# Reading a minibinder interface, swap by swap

The target is a DUF2283 domain-containing protein from Exiguobacterium.

Target sequence: MTIRMTYDQEAEMGYLYLFPETFTPAIEDTDELEENAFLGVDVDQEGRIVGIECFNEEANVIRAVHSQAFLYAEHTDRFSLRLRNTIPKSSSHLQGVTFYFAESDHTGFIGFDILDLERYPVDVLRTLAQPAYK

Starting minibinder sequence: NLVVVVAFKRRLRLDGVERDYNVKIFLKYLDDGRVDVVISGPDARGNMFVYRFYLSAELIASFVGDEGDYRNPRFRDYLLDLIQ

Computed backbone of the complex, before any changes:
């Protein structure tokens, strides 16, 4: 089972699901990332991010990789996703997740780390994960 | 280019089916006086809708004014009527 991503060519919009299809928390609210309005963040009743909607230029990374198989890298204290191998120049934190960006102006979405392992259920995330390499 | 995103909950009838959606309206103002409009959102079960079209900046200004009241209910209702 791999991380689900979709890309809509007509709308130039990408969507990334944080949870497997078998765990479908109801979306309660939508927030935008303060530092980058091109990322819309869907949140459930527990304050967990369940999906990320990428618009316009930020959809380009999803367009490039959405057909590839991705898994979280499970670390002792976090689950990490990197859609590309770029050293981050900036980050933004929202709802227990840190988002990473290639540029200092918070553009060029790279991926994220899920840090709040009390709110985000580890047993569910493990179905989409592999151990991080040392 | 100016970019605006507005998000809200709305019950919509799409393709003959009524569902509650977490709606996002994305606006990107273009150099030629058009606005690239994307309206999207998932329902509670993760079913996603997406629509894209172009409107004139002048038409949008007639709803939101020079200061840009993008939360104006008449503007949002107008946009949502276009996709229903």
């Amino acid at each position: 089972m791999t991380i689900r991503m979709t890309y809509d060519q007509e709308a130039e919009m990408g969507y990334l699901y944080l949870f497997p299809e078998t765990f479908t928390p109801a979306i309660e609210d939508t927030d935008e990332l303060e530092e980058n309005a091109f990322l819309g963040v869907d949140v459930d009743q527990e304050g967990r991010i369940v999906g990320i909607e990428c618009f316009n230029e930020e959809a380009n990374v999803i367009r490039a990789v959405h057909s590839q198989a991705f898994l979280y890298a499970e670390h002792t204290d976090r689950f990490s996703l990197r859609l590309r191998n770029t050293i981050p120049k900036s980050s933004s934190h929202l709802q227990g997740v840190t988002f990473y960006f290639a540029e200092s102006d918070h553009t060029g979405f790279i991926g994220f780390d899920i840090l709040d392992l009390e709110r985000y259920p580890v047993d569910v995330l493990r179905t989409l994960a592999q151990p991080a390499y040392k | 280019n100016l970019v605006v995103v507005v998000a809200f909950k709305r019950r919509l009838r799409l393709d003959g089916v009524e569902r509650d959606y977490n709606v996002k309206i994305f606006l990107k103002y273009l150099d030629d006086g058009r606005v690239d409009v994307v309206i999207s959102g998932p329902d509670a079960r993760g079913n996603m809708f997406v629509y894209r079209f172009y409107l004139s900046a002048e038409l949008i200004a007639s709803f939101v004014g020079d200061e840009g009241d993008y939360r104006n209910p008449r503007f949002r209702d107008y946009l949502l009527d276009l996709i229903q």

Every structure and every verdict on binding here comes from a computed prediction, not a measurement.

## 1. A7R

A7, on the binder's first strand, rests against the target's T30. Where does the A7R variant land in the predictions relative to the start?

Result: On par, so the start remains the working design. R7 hydrogen-bonds to target T30 and the backbone of D31, and forms a salt bridge with E32. Binder K24 and F26 lose some contact, which may cancel the gain.

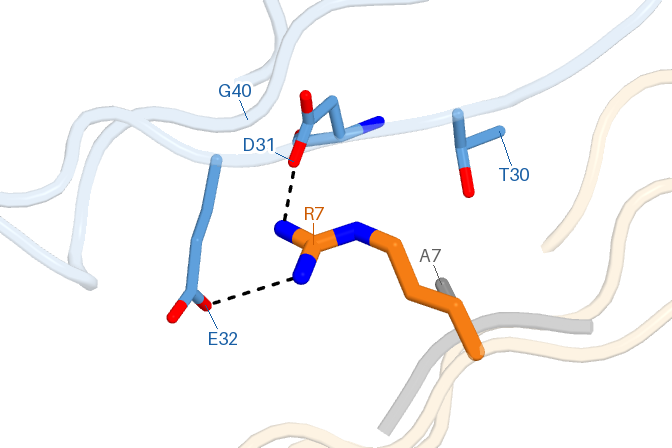
A7R beside target T30, D31, E32 and G40, with the old side chain gray, the new one orange and target residues blue. Only one of the repeated predictions is pictured each time, with dashes for its possible hydrogen bonds; some don't hold up in repeat predictions, and the text doesn't count them.

## 2. F26Q, K28Y and R52H

On strand 2, F26 lies against target F38, F55 and N56, and K28 hydrogen-bonds to N56. On strand 4, R52 meets target E10, A11 and E12. Is the F26Q, K28Y and R52H variant predicted to bind more strongly?

Result: No, it is predicted to bind far more weakly. The binder finds no reliable placement, so there are no new contacts to inspect. Losing an aromatic contact and positive charge against an acidic surface could both matter.

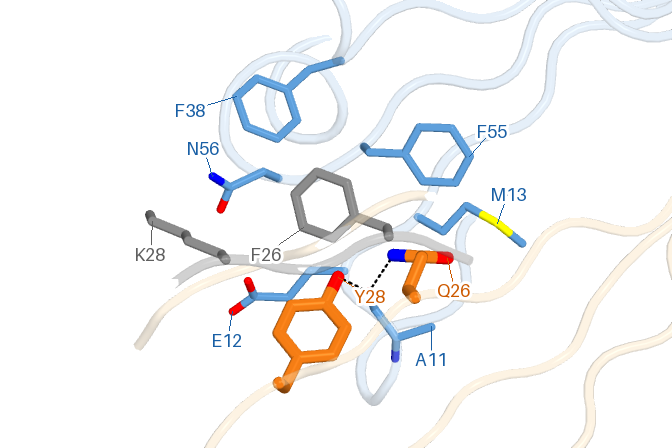
F26Q and K28Y with target A11, E12, M13, F38, F55 and N56.

## 3. A44W

A44 sits in a binder loop, grazing target P25, A26 and I27. Does A44W hurt predicted binding?

Result: Yes, badly. Again the modelled complex is too uncertain to interpret, so contacts cannot explain the drop.

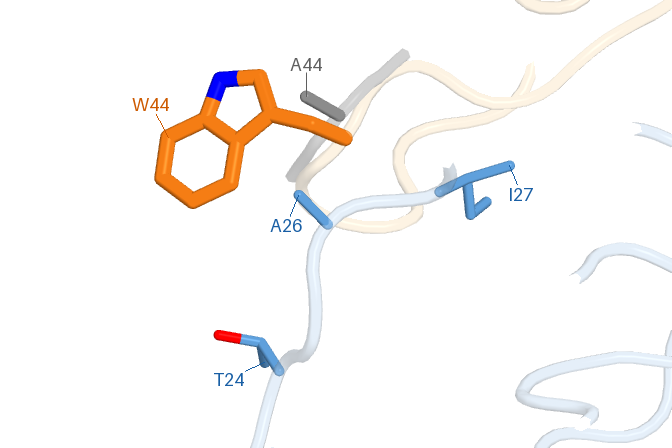
A44W, overlaid on the earlier design's pose, near target T24, A26 and I27.

## 4. A7R and P42R

A7 touches target T30, while P42, on strand 3, meets target I27 and D42. Where does the A7R and P42R variant land relative to the working design?

Result: Far above it in predicted binding, and both swaps are kept. R7 again pairs with target E32. R42 retains the contact with target I27, reaches Y15 and forms a salt bridge with D42. Since A7R alone changes little, the gain probably comes from giving that aspartate a positive partner, perhaps with help from R7.

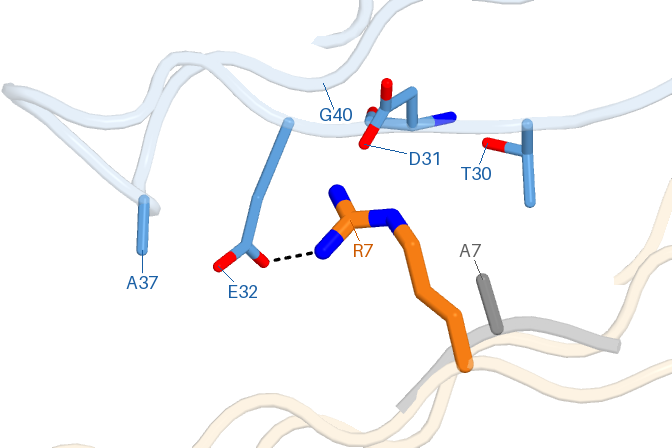
A7R among target T30, D31, E32, A37 and G40.

## 5. D36K

D36, on strand 3, has no consistent contact with the target. Is the D36K variant predicted to bind more strongly?

Result: Yes, and it becomes the working design. K36 forms a salt bridge with target E12 and a hydrogen bond to the backbone of E10. Reversing the charge likely turns a poor match for these glutamates into an attraction, with lysine's length helping to span the gap.

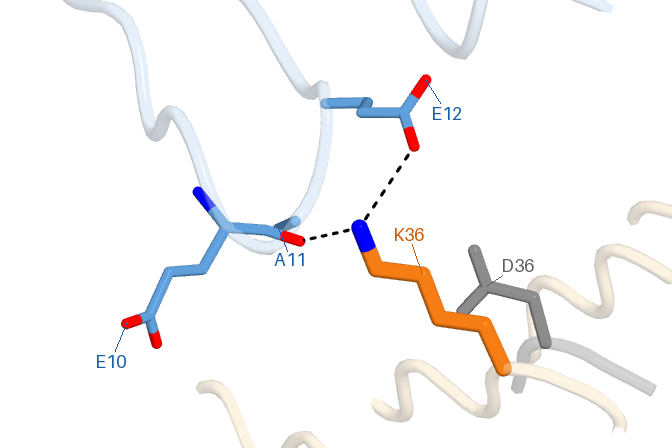
D36K beside target E10, A11 and E12.

## 6. K24H and K36R

K24, on strand 2, forms salt bridges with target D42 and E53 and touches T30 and F55. K36 engages target E10 and E12. Do K24H and K36R hurt predicted binding?

Result: Yes, severely. H24 keeps only target F55, and R36 holds the E10 backbone but loses E12. Both positions give up salt bridges, a plausible cause that cannot be assigned to either swap alone.

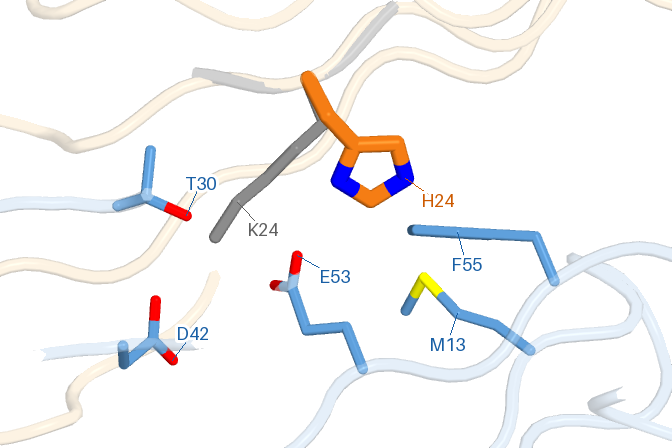
K24H with target M13, T30, D42, E53 and F55.

## 7. K24H and D43R

K24 pairs with target D42 and E53, while D43, on strand 3, only brushes target I27. Where does the K24H and D43R variant land?

Result: Far below the working design in the predictions. H24 hydrogen-bonds to target T30 and E53 but makes no salt bridge, and R43 stays peripheral. Two poor variants now share K24H, suggesting that a rigid, mostly neutral ring fits badly here, though neither isolates it.

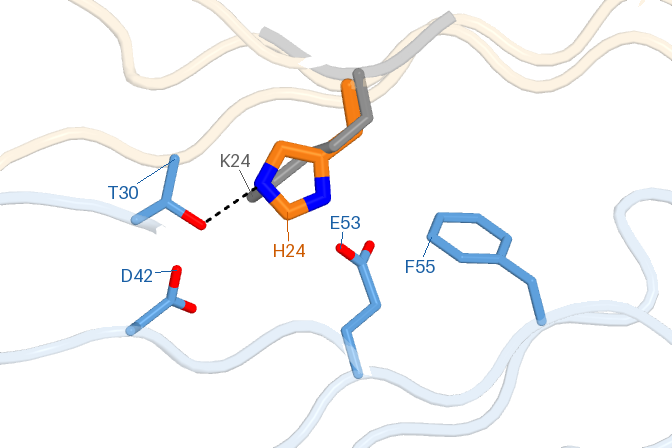
K24H facing target T30, D42, E53 and F55.

## 8. V3M, F26N and V50N

V3, on strand 1, touches target F38 and N56, and F26 meets F55 and N56. V50, on strand 4, skims target D8, A11 and M13. Is the V3M, F26N and V50N variant predicted to bind more strongly?

Result: No, its predicted binding is far weaker. M3 keeps valine's partners and N50 hydrogen-bonds to target D8, but N26 retains only F55, and binder K28 loses its bond to N56. Placing polar amides at two hydrophobic positions may be the cost.

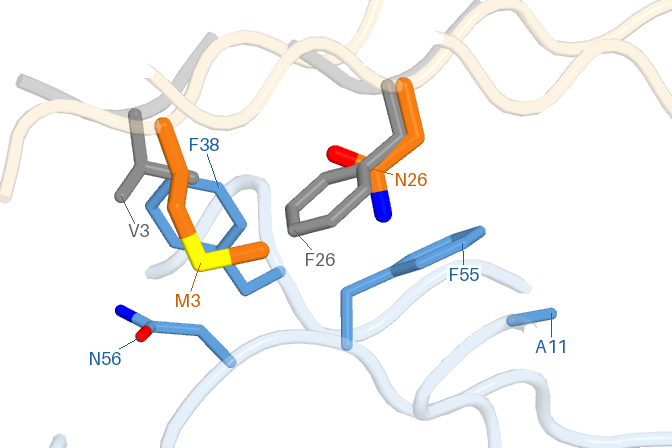
V3M and F26N with target A11, F38, F55 and N56.

## 9. V3F, R7F and K28Q

V3 contacts target F38 and N56. R7 touches target T30, pairs with E32 and bonds to the A37 backbone, while K28 engages E12 and N56. Do V3F, R7F and K28Q hurt predicted binding?

Result: Yes, they do. F3 keeps the same neighbors, F7 lies along target T30, D31, E32 and G40, and Q28 makes no lasting contact. Nonpolar contact probably cannot repay the lost salt bridges and hydrogen bonds.

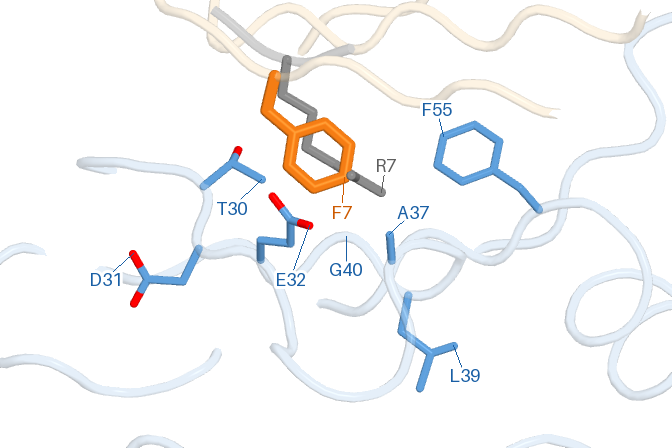
R7F among target T30, D31, E32, A37, L39, G40 and F55.

## 10. R7M and V38A

R7 contacts target T30, E32 and A37, and V38, on strand 3, touches target A11. Where does the R7M and V38A variant land?

Result: Below the working design in predicted binding. A38 still reaches A11, while M7 covers the same patch as phenylalanine did, with no charge to offer E32. This again points toward arginine at position 7, although the smaller side chain at 38 may contribute.

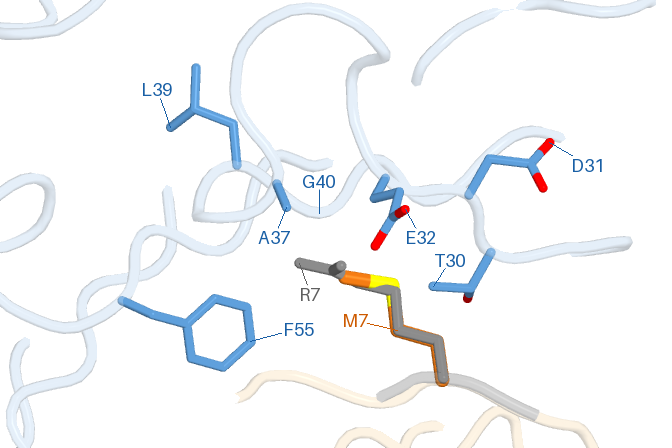
R7M among target T30, D31, E32, A37, L39, G40 and F55.

## 11. K24S

K24 lies against target T30 and F55 and pairs with D42 and E53. Is the K24S variant predicted to bind more strongly?

Result: Yes, and the swap is carried forward. S24 gives up the salt bridges but hydrogen-bonds to target E53 and still touches F55. Binder R7 now pairs with E53, while V5 gains target A37 and F26 gains F38. Position 24 evidently needs no charge. Serine may leave room for its neighbors to settle in, which the bulkier histidine would not.

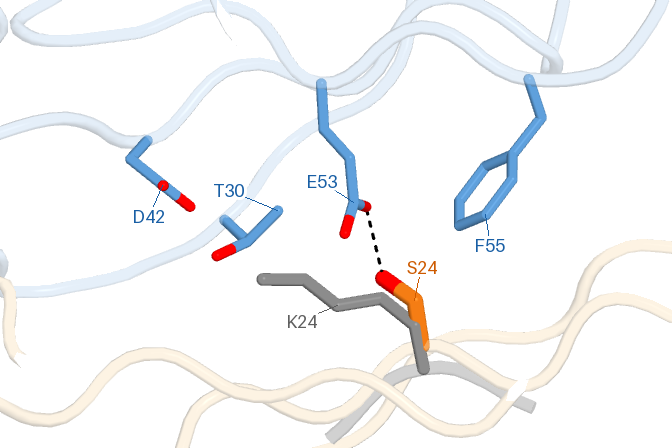
K24S with target T30, D42, E53 and F55.

## 12. V50I

V50 now rests on target M13. Does V50I hurt predicted binding?

Result: No, it is essentially unchanged, and valine stays. I50 keeps M13 and also reaches target D8, but an extra methyl group beside an aspartate probably offers little.

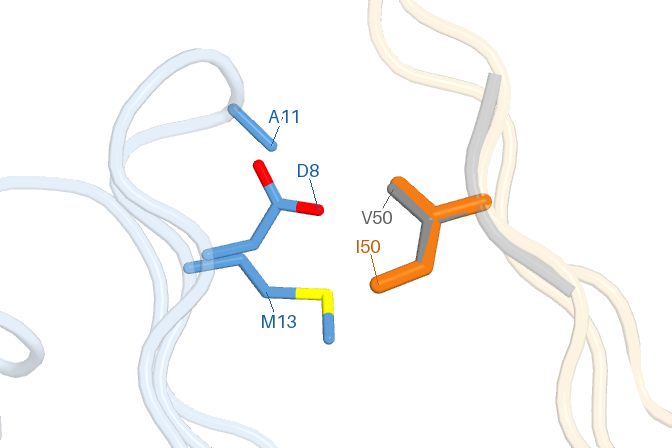
V50I near target D8, A11 and M13.

## 13. K28M

In the working design, K28 forms a salt bridge with target E12. Where does the K28M variant land in the predictions?

Result: On par, so lysine stays. M28 merely grazes target N56, and binder R52 loses its hold on D8. These salt bridges seem dispensable, perhaps because water competes well for charged groups.

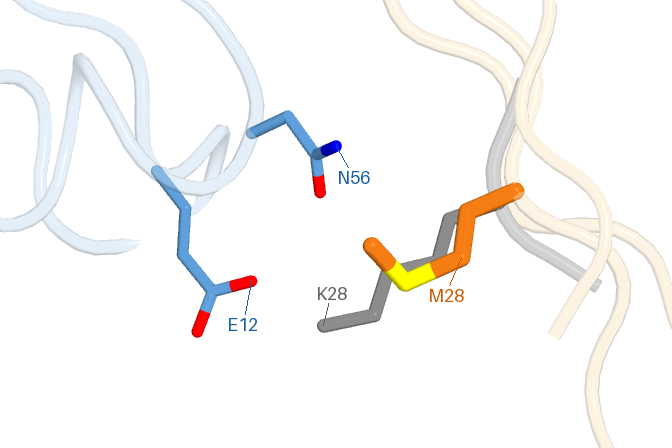
K28M with target E12 and N56.

## 14. A44W

The backbone of A44 now hydrogen-bonds to that of target I27. Is the A44W variant predicted to bind more strongly in this setting?

Result: No, it appears comparable, and alanine stays. W44 preserves the backbone bond and leans on target A26. The same swap is very damaging in variant 3, so the interface may now be anchored well enough to tolerate a bulky loop residue.

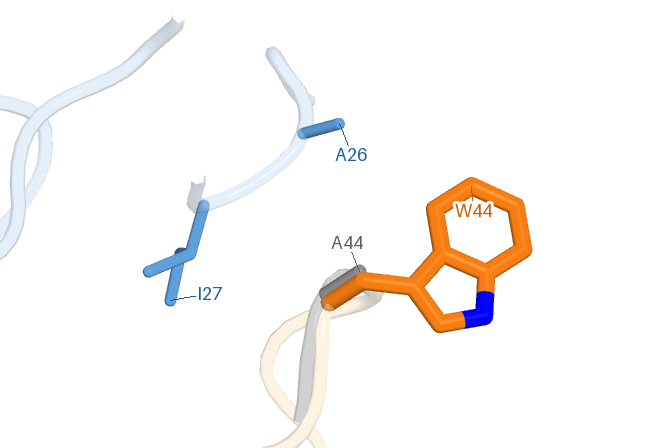
A44W beside target A26 and I27.

## 15. V3A, V4I and R52A

V3 touches target F38 and N56, and its neighbor V4 only skims F38. R52 lies against target E10 and A11 and pairs with D8. Do V3A, V4I and R52A hurt predicted binding?

Result: No, they help, and all three join the working design. A3 keeps target F38, I4 remains marginal, and A52 keeps E10 and A11. Binder K28 trades its E12 salt bridge for a hydrogen bond to N56. Smaller side chains might ease the fit, but the contacts do not clearly explain the gain or single out a swap.

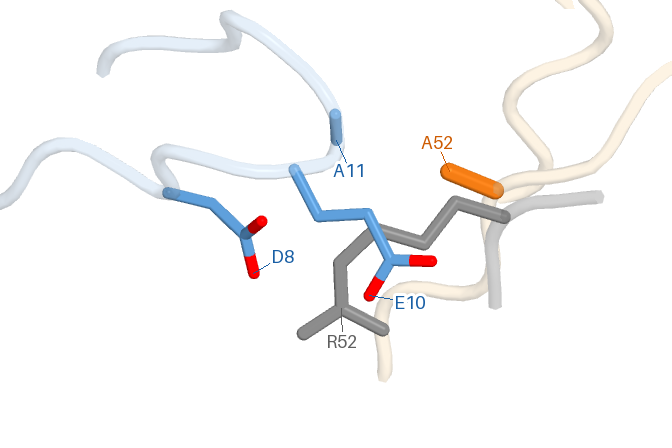
R52A with target D8, E10 and A11.

## 16. L2R and M48R

L2, in a binder loop, has no regular target partner, while M48, on strand 4, lies against target Y15. Where does the L2R and M48R variant land?

Result: Level with the working design in predicted binding, so neither swap is kept. R2 remains unengaged. R48 keeps target Y15 and adds hydrogen bonds to T6 and Y17, which may only repay the cost of drawing arginine out of water.

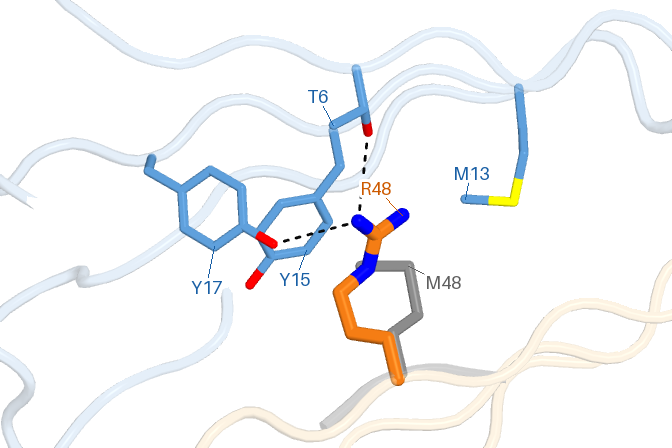
M48R near target T6, M13, Y15 and Y17.

## 17. N22R, F26I and A44D

N22, on strand 2, touches target D29 and T30. F26 spans target F38, F55 and N56, and A44 bonds to the I27 backbone. Is the N22R, F26I and A44D variant predicted to bind more strongly?

Result: No, it is predicted to bind more weakly. R22 adds hydrogen bonds to the backbone of target I27 and E28, and D44 keeps its backbone bond, but I26 touches only F55. Reduced packing is a likely cause, and another negative charge near an acidic target may add to it.

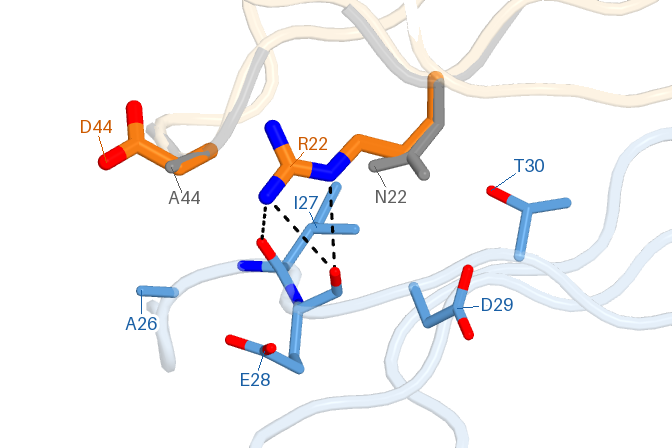
N22R and A44D along target A26, I27, E28, D29 and T30.

## 18. V5I

V5, on strand 1, nestles against target A37, F38 and F55. Does V5I hurt predicted binding?

Result: No, it stays about the same, and valine is retained. I5 meets the same residues, suggesting that either branched side chain covers this patch adequately.

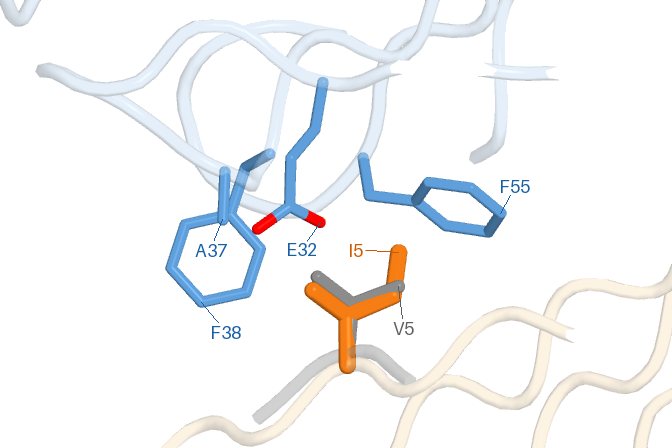
V5I with target E32, A37, F38 and F55.

## What this target wants from a binder

The best design is variant 15, which carries V3A, V4I, A7R, K24S, D36K, P42R and R52A and is predicted to bind far more strongly than the start.

Final sequence: NLAIVVRFKRRLRLDGVERDYNVSIFLKYLDDGRVKVVISGRDARGNMFVYAFYLSAELIASFVGDEGDYRNPRFRDYLLDLIQ

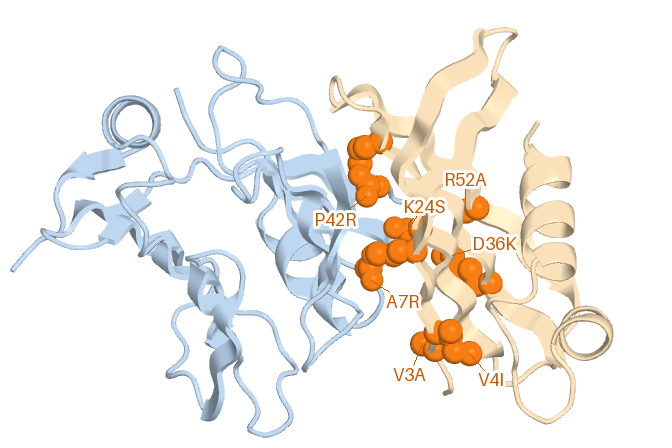
The final complex, with the target pale blue, the binder pale orange and side chains that differ from the start shown as orange spheres.

The predictions favor long, positive side chains placed within reach of the target's acids. Binder R42 pairs with target D42 and E53, binder K36 with E12, and binder R7 with E32 and E53. Placement appears to count for more than total charge: arginines at binder positions 2 and 48 bring no gain, and the charges at 24, 28 and 52 can be spared.

They also favor hydrophobic cover for target F38 and F55, supplied by an aromatic ring at binder position 26 and valine or isoleucine at 5. Binder V38, M48 and V50 extend the nonpolar contact to target A11, Y15 and M13, respectively. Position 24 does best with a small, polar serine, and alanine suffices at 3, 44 and 52.

The swaps to avoid appear to be histidine at binder position 24, a large nonpolar residue in place of R7, and loss of the ring at 26, although each is seen only alongside other swaps. Tryptophan at 44 is at best neutral for predicted binding, and its effect depends on the rest of the design.